Interviewer: A cysteine on an accessible strand marks this site, with a helix and loops nearby. The target is an ATP-binding protein from Bacteroidales, and the binder is a nanobody.

The target sequence is: LLYVKAFIERMIELARHQNPCDTICFHTEISPADLILYADENLIAQVVINLLKNAIQAIGSQPDGRIELRAYCNDMEEIWIEIKNNGPEIPSEIAEHIFIPFFTTKENGSGIGLSISRQIMRLSGGSLTLLREKETTFILKFK

The starting nanobody is: EVQLVESGGGVVQPGGSLRLSCVASRITYKWWALAWYRQTPGNQRDWLATINSDGRTKYADSVKGRFTVSRDNAKNTVYLQMNSLRPEDTALYYCRDNATDYWGQGTLVTVSS

Predicted starting complex, target first:
Amino acid sequence: LLYVKAFIERMIELARHQNPCDTICFHTEISPADLILYADENLIAQVVINLLKNAIQAIGSQPDGRIELRAYCNDMEEIWIEIKNNGPEIPSEIAEHIFIPFFTTKENGSGIGLSISRQIMRLSGGSLTLLREKETTFILKFK
Amino acid sequence: EVQLVESGGGVVQPGGSLRLSCVASRITYKWWALAWYRQTPGNQRDWLATINSDGRTKYADSVKGRFTVSRDNAKNTVYLQMNSLRPEDTALYYCRDNATDYWGQGTLVTVSS
């Protein structure tokens, strides 16, 4: 059982401590404010921290860096957590490959974190997808 | 509807100092970041400095050591202290909330003898 608002806020604080020179702003929208998710906190934390780390790295030294986290229950009663960043866009020709182990578009990237995050989501009964409309968005979908 | 209001610009001689103010009346989120930019005619806006909700700061190399960003939470105000001003610092200066695409009118700084 997760109280999504408090959980997301803890994840943001952890990610911000990993980057002491980081001035990226973080914006959250949790609807409803008392949203509850039934999932293993430690497993989902690994996914969220990895996605935040990737967003921070994608933004890099960009002076207007922004990360948005949204969580809500959709019309099909699924809970979605969206993590969006305004860093460089993922090219469409590689978007379907980013979850393959060791695949990376970053010259120094490991290519492991996204594949592990996808597997954790599948083991948790959900999925991890990429949405590319203007800004990169990773969506954790929970059934 | 006004979120950020810049002020404090003016005319100053080379070597002088100015303090710009940005009143931030509409910040509604916890992990904010406010940034100062400047623009000269015909050029893109240049980032100068950022300060976030934790008081962490970052500076462009071109102004490091001469400009200082700070905040006064009681007044909802962020400041840009500019020291050792040079003619090339002449520009329109903007304050921006990094979560938005809004740009105000800015405040003009002229460094001239």

How do they meet?

Designer: Every structure and outcome here is a computed prediction, not a measurement. Numbering runs sequentially along each chain, with no antibody scheme. The binder's CDR1 meets the target's helix and the strand carrying that cysteine, Cys25. CDR2 lies by target Arg16, Asp22 and Thr23, while CDR3 and framework Trp47 reach the loop around target Pro63.

Interviewer: The first candidate swaps binder Trp31→Leu, in CDR1. The tryptophan rests against target Glu9, Ile12, Arg16 and Phe26, hydrogen-bonds to Glu13, and pairs backbones with Phe26. How does it compare with the start?

Designer: Its predicted affinity falls far short, and no reliable binding arrangement emerges. Leucine is hydrophobic, but probably cannot replace a broad ring that spans helix and strand while donating a hydrogen bond.

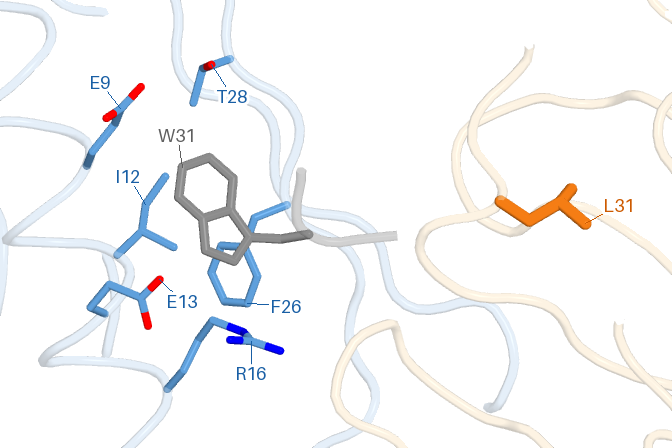
Trp31→Leu is overlaid on the earlier pose, with the old side chain gray, the new one orange, and target residues including Ile12, Glu13 and Phe26 blue. Each close-up shows one of several predicted models, with close polar atoms joined by dashes; the text goes by what most predictions agree on, which may be fewer bonds.

Interviewer: Is Trp31→Gln, at the same spot between helix and strand, harmful or helpful?

Designer: Very harmful, by prediction, with the nanobody's placement left uncertain. Glutamine can donate a hydrogen bond, so that ability alone seems insufficient without the ring's flat surface.

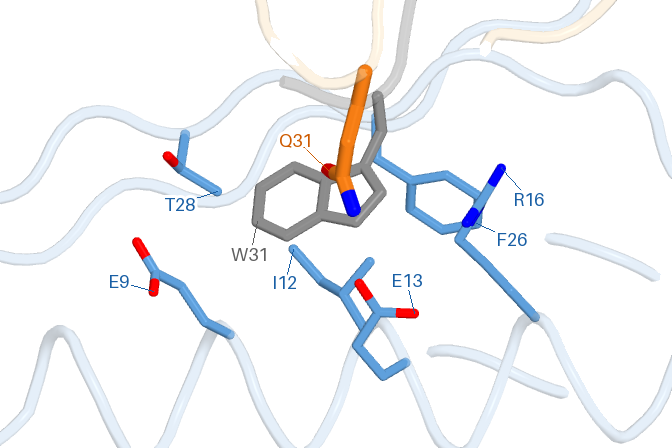
Trp31→Gln is overlaid near target Glu9, Glu13 and Phe26.

Interviewer: In CDR3, Asn98 hydrogen-bonds to the backbone of target Pro63. What is the expected effect of Asn98→Leu?

Designer: It is expected to diminish binding greatly. There is no dependable complex to inspect, though leucine's shape may fit poorly beside this loop.

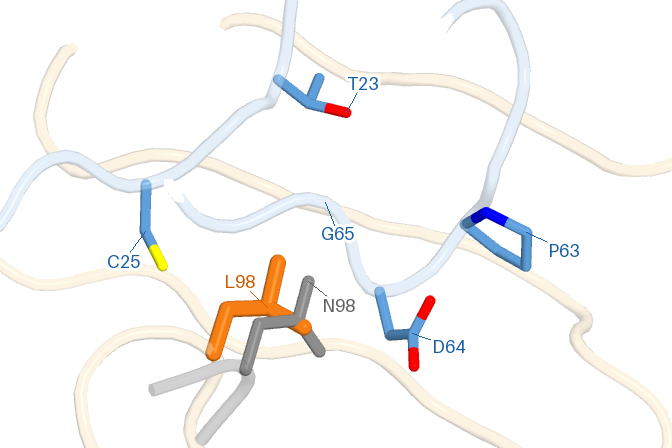
Asn98→Leu is overlaid near target Cys25, Pro63 and Asp64.

Interviewer: Trp31→Arg/Arg56→Gln replaces the helix-facing tryptophan and a CDR2 arginine that only grazes target Arg16, Pro20, Asp22 and Thr23. Tighter or looser?

Designer: Much looser in the prediction, with no settled placement. Losing the ring and putting a positive charge near target Arg16 could both hurt, but the two swaps cannot be judged separately.

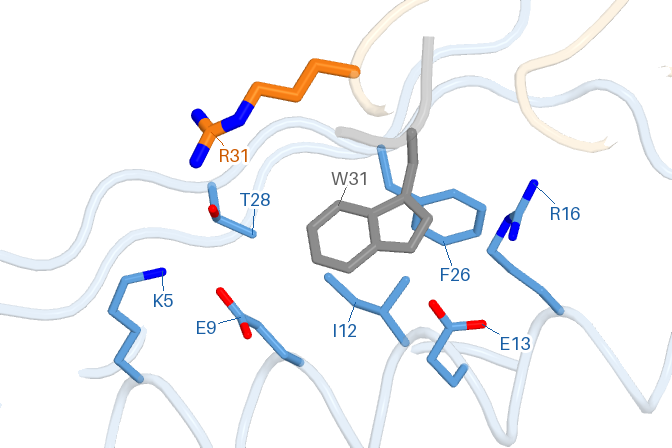
Trp31→Arg is overlaid near target Glu9, Glu13 and Arg16.

Interviewer: Ala99 in CDR3 lightly brushes target Cys25 and Arg66. Should Ala99→Leu be considered a gain-of-binding variant?

Designer: No, it loses heavily in predicted binding, and its position is unresolved. Light contact need not mean spare room, and leucine may crowd the strand.

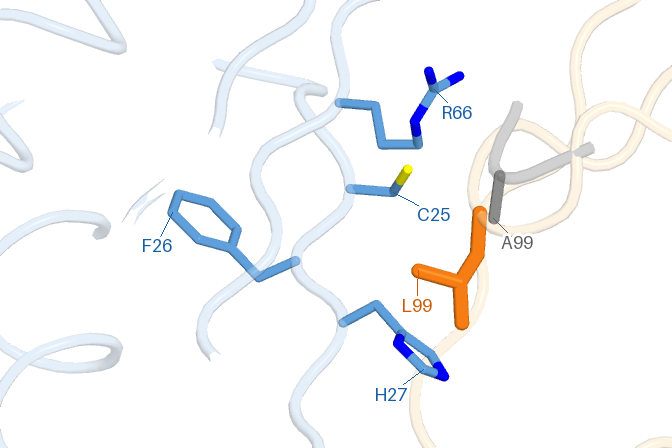
Ala99→Leu is overlaid near target Cys25, His27 and Arg66.

Interviewer: Trp31→Val/Arg56→Trp changes the binder's ring against the helix and its arginine at the fringe of the site. Is it likely to strengthen binding?

Designer: No, it is predicted to weaken it sharply, leaving no credible complex. Valine probably covers too little of the helix, although the new tryptophan could cause trouble of its own.

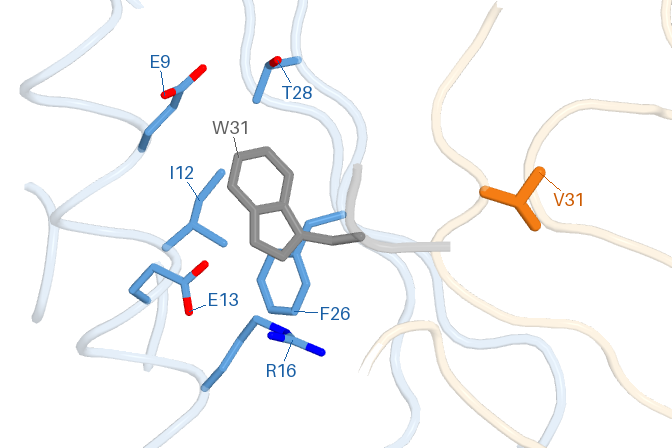
Trp31→Val is overlaid near target Ile12, Arg16 and Phe26.

Interviewer: Asn52 in CDR2 hydrogen-bonds to the backbone of target Asp22. How does Asn52→Trp compare with the running best, still the start?

Designer: It falls far short in computed affinity, with no trustworthy arrangement. A small amide can approach a backbone closely, where a bulky ring probably cannot.

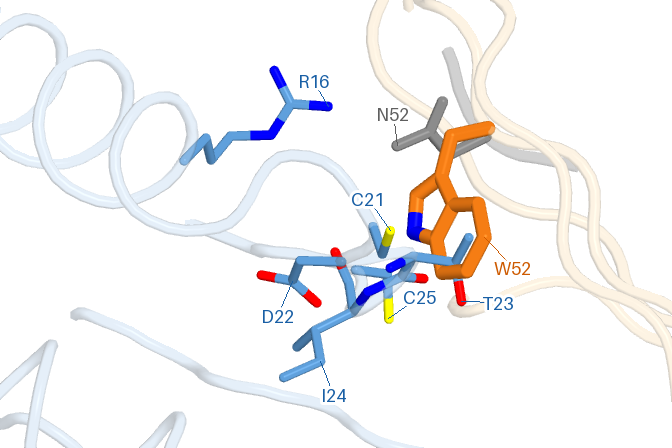
Asn52→Trp is overlaid near target Asp22, Thr23 and Ile24.

Interviewer: Asn98→Tyr replaces the binder amide bonded to target Pro63. Harmful or helpful?

Designer: Strongly harmful, as modelled. The contacts are uncertain, but the ring may be too large for the space beside the loop.

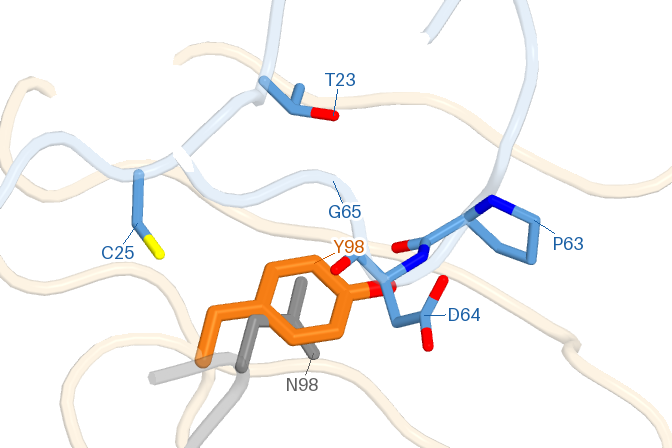
Asn98→Tyr is overlaid near target Cys25, Pro63 and Asp64.

Interviewer: And what is the expected effect of Asn98→Thr, at that same backbone contact?

Designer: Binding is expected to drop steeply, again without a convincing complex. Being small and polar is apparently not enough. Threonine may neither reproduce the amide's bond nor offer enough nonpolar surface to compensate.

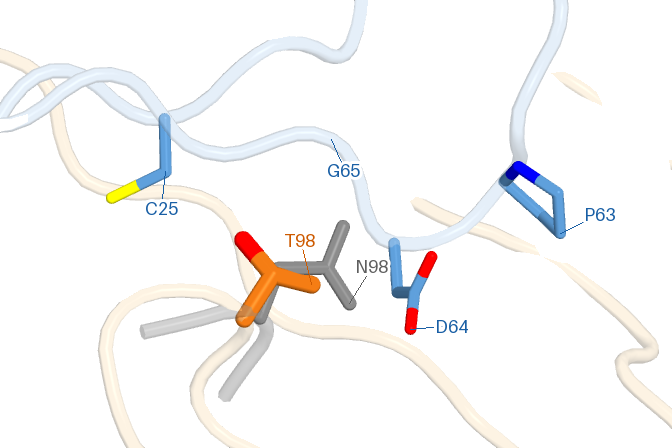
Asn98→Thr is shown with target Cys25, Pro63, Asp64 and Gly65.

Interviewer: Tyr29 in CDR1 leans on target His27. Tighter or looser after Tyr29→Phe?

Designer: Far looser, by prediction, with no clear placement. Only a hydroxyl is removed, which suggests that it matters, although the tyrosine's contacts do not explain why.

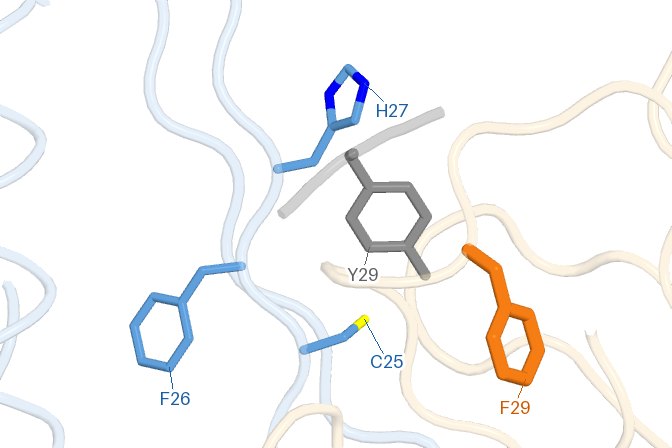
Tyr29→Phe is overlaid near target Cys25, Phe26 and His27.

Interviewer: Tyr29→Ser changes that same neighbor of target His27. Is it a gain-of-binding variant?

Designer: Yes, it gains predicted binding and becomes the running best. Binder Ser29 hydrogen-bonds to the backbone of target Phe26, and binder Thr50 gains a bond to the backbone of target Pro63. A short side chain bearing a hydroxyl seems well suited to reaching the strand's backbone.

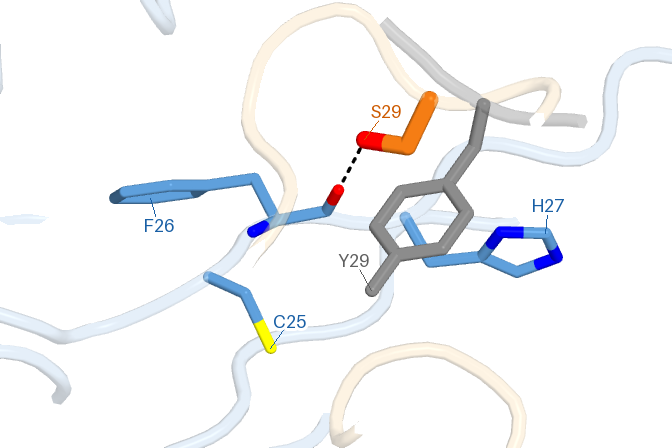
Tyr29→Ser is shown with target Cys25, Phe26 and His27.

Interviewer: On that background comes Trp31→Arg/Thr50→Ile. The tryptophan still spans helix and strand, while Thr50 in CDR2 touches target Thr23 and bonds to Pro63. Is stronger binding likely?

Designer: No, much weaker binding is predicted, and the complex is unresolved. That fits the other losses of Trp31, so it says little about isoleucine at position 50.

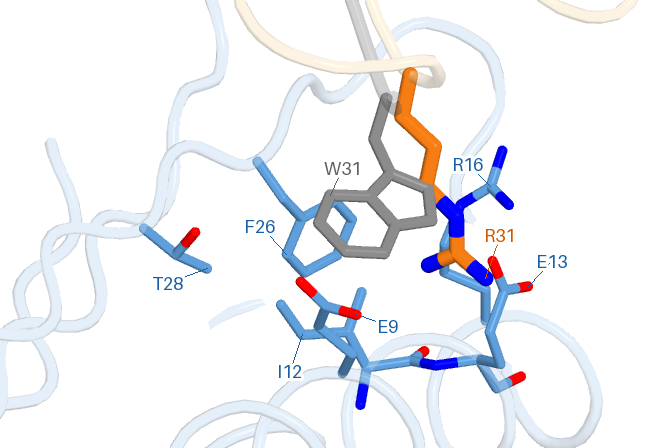
Trp31→Arg is overlaid near target Ile12, Glu13 and Arg16.

Interviewer: In the running best, binder Asn98 rests against target Asp64. How does Asn98→Ile compare?

Designer: It outperforms that design in predicted affinity and is carried forward with Ser29. Ile98 nestles against target Cys25 and Asp64, and its backbone hydrogen-bonds to target Arg66. Binder Ala99 now meets target His27, while binder Lys58 loses its packing against target Ser61.

Shape probably decides this. Isoleucine branches next to the backbone, unlike leucine, and offers more nonpolar surface than the similarly branched threonine.

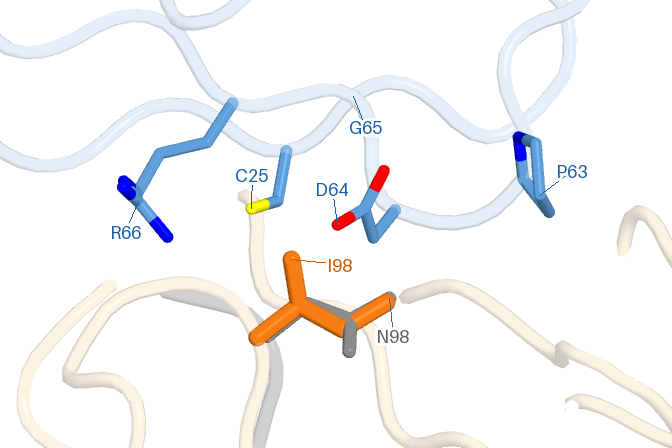
Asn98→Ile is shown with target Cys25, Asp64 and Arg66.

Interviewer: Is Ile98→Phe, at that contact with target Cys25 and Asp64, harmful or helpful?

Designer: Severely harmful in the prediction, with no reliable fit. Together with tyrosine, it suggests that this space does not accommodate an aromatic ring.

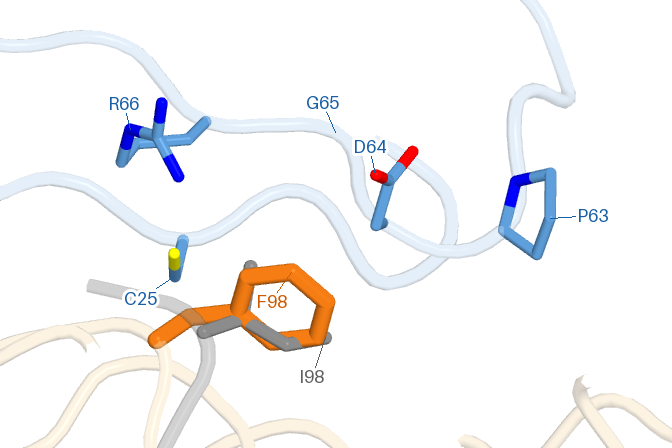
Ile98→Phe is overlaid near target Cys25, Asp64 and Arg66.

Interviewer: In CDR2, Asp54 forms a salt bridge with target Arg16. Binder Lys58 forms another with target Asp22 and hydrogen-bonds to the backbone of target Ser61. What is expected of Asp54→Tyr/Lys58→Arg?

Designer: It is expected to diminish binding, so neither swap stays. Tyr54 lies against target Arg16 and hydrogen-bonds to it and Glu13. Arg58 keeps the lysine's bonds and presses against target Asp22, Thr23 and Ser61, and binder Arg56 gains a salt bridge to Asp22.

However, the bridge to Arg16 goes, as do binder Trp31's packing against that arginine and binder Thr50's bond to target Pro63. Those losses may outweigh the additions, though neither swap can be blamed alone.

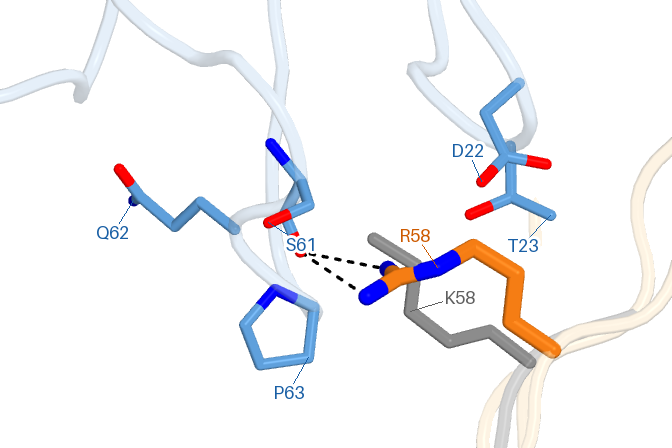
Lys58→Arg is shown with target Asp22, Thr23 and Ser61.

Interviewer: Also in CDR2, Thr50 touches target Thr23 and bonds to the Pro63 backbone, while Thr57 only skims Thr23. Tighter or looser after Thr50→Val/Thr57→Tyr?

Designer: Tighter, as computed, making this the running best. Val50 keeps the Thr23 contact without the hydrogen bond, and Tyr57 remains peripheral. Valine is threonine's size and may suit the methyl group of target Thr23, but the contacts do not really explain the gain, and the credit belongs to the pair.

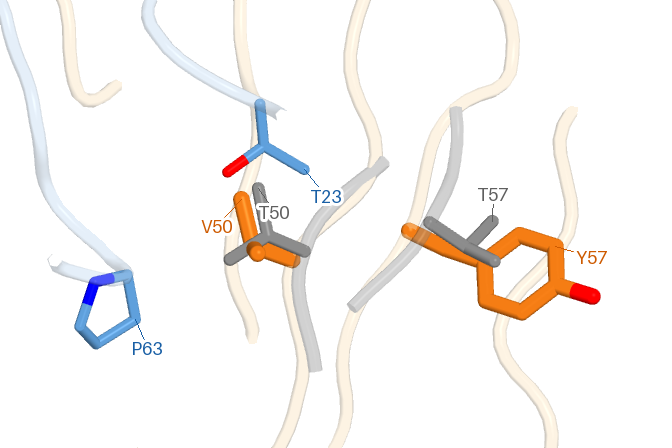
Thr50→Val/Thr57→Tyr is shown with target Thr23 and Pro63.

Interviewer: Binder Tyr57 makes only glancing contact with target Thr23. Is Tyr57→Phe likely to strengthen binding?

Designer: No, the prediction is roughly neutral, so tyrosine stays. Phenylalanine grazes Thr23 in the same way, suggesting that the hydroxyl contributes little here.

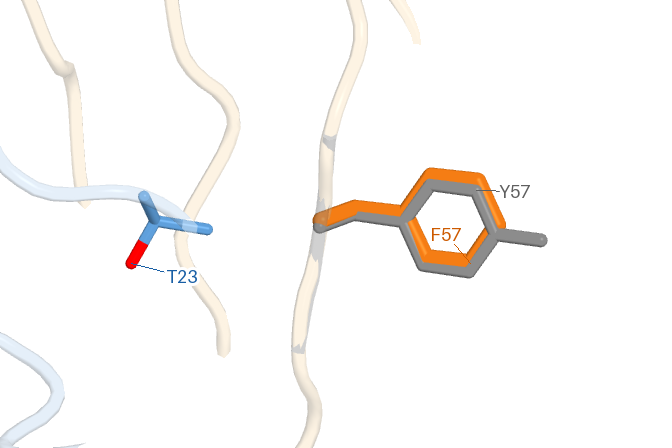
Tyr57→Phe is shown with target Thr23.

Interviewer: Which design is best overall?

Designer: The one carrying Tyr29→Ser/Thr50→Val/Thr57→Tyr/Asn98→Ile. Its predicted binding is far better than the start's, and its interface is modelled with confidence.

Its sequence is: EVQLVESGGGVVQPGGSLRLSCVASRITSKWWALAWYRQTPGNQRDWLAVINSDGRYKYADSVKGRFTVSRDNAKNTVYLQMNSLRPEDTALYYCRDIATDYWGQGTLVTVSS

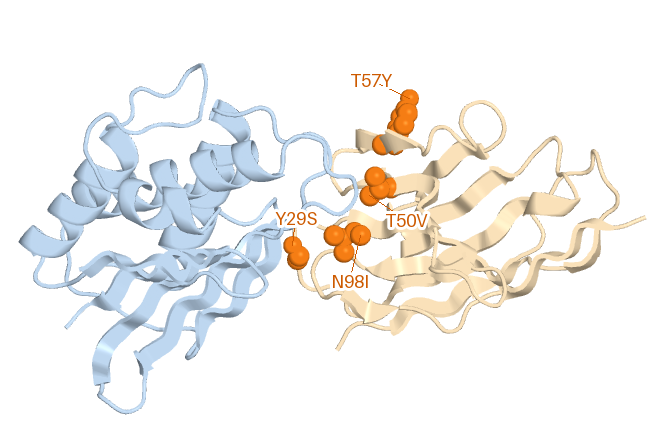
The whole final complex shows the target in pale blue and the binder in pale orange, with side chains that differ from the start as orange spheres.

Interviewer: What does this target want from a binder?

Designer: In CDR1, the predictions favor Trp31 lying across the target's helix, bonding to Glu13 and pairing backbones with Phe26. Beside it they favor a small, polar Ser29 that reaches the same strand, while binder Lys30 pairs with target Glu9. In CDR3 they favor the branched, nonpolar Ile98 against target Cys25 and Asp64, with a small Ala99 next to it.

In CDR2, the favored design has a compact Asn52 at the backbone of target Asp22, and complementary charges: binder Asp54 for target Arg16, and binder Lys58 for target Asp22. Binder Val50 and Tyr57 are favored together, with phenylalanine about as good at 57.

On the binder, the predictions argue against replacing Trp31, adding bulk at 52 or 99, using phenylalanine at 29, or combining Tyr54 with Arg58. At 98 they disfavor leucine, threonine and both rings tried, so the side chain's shape appears to matter as much as its hydrophobicity.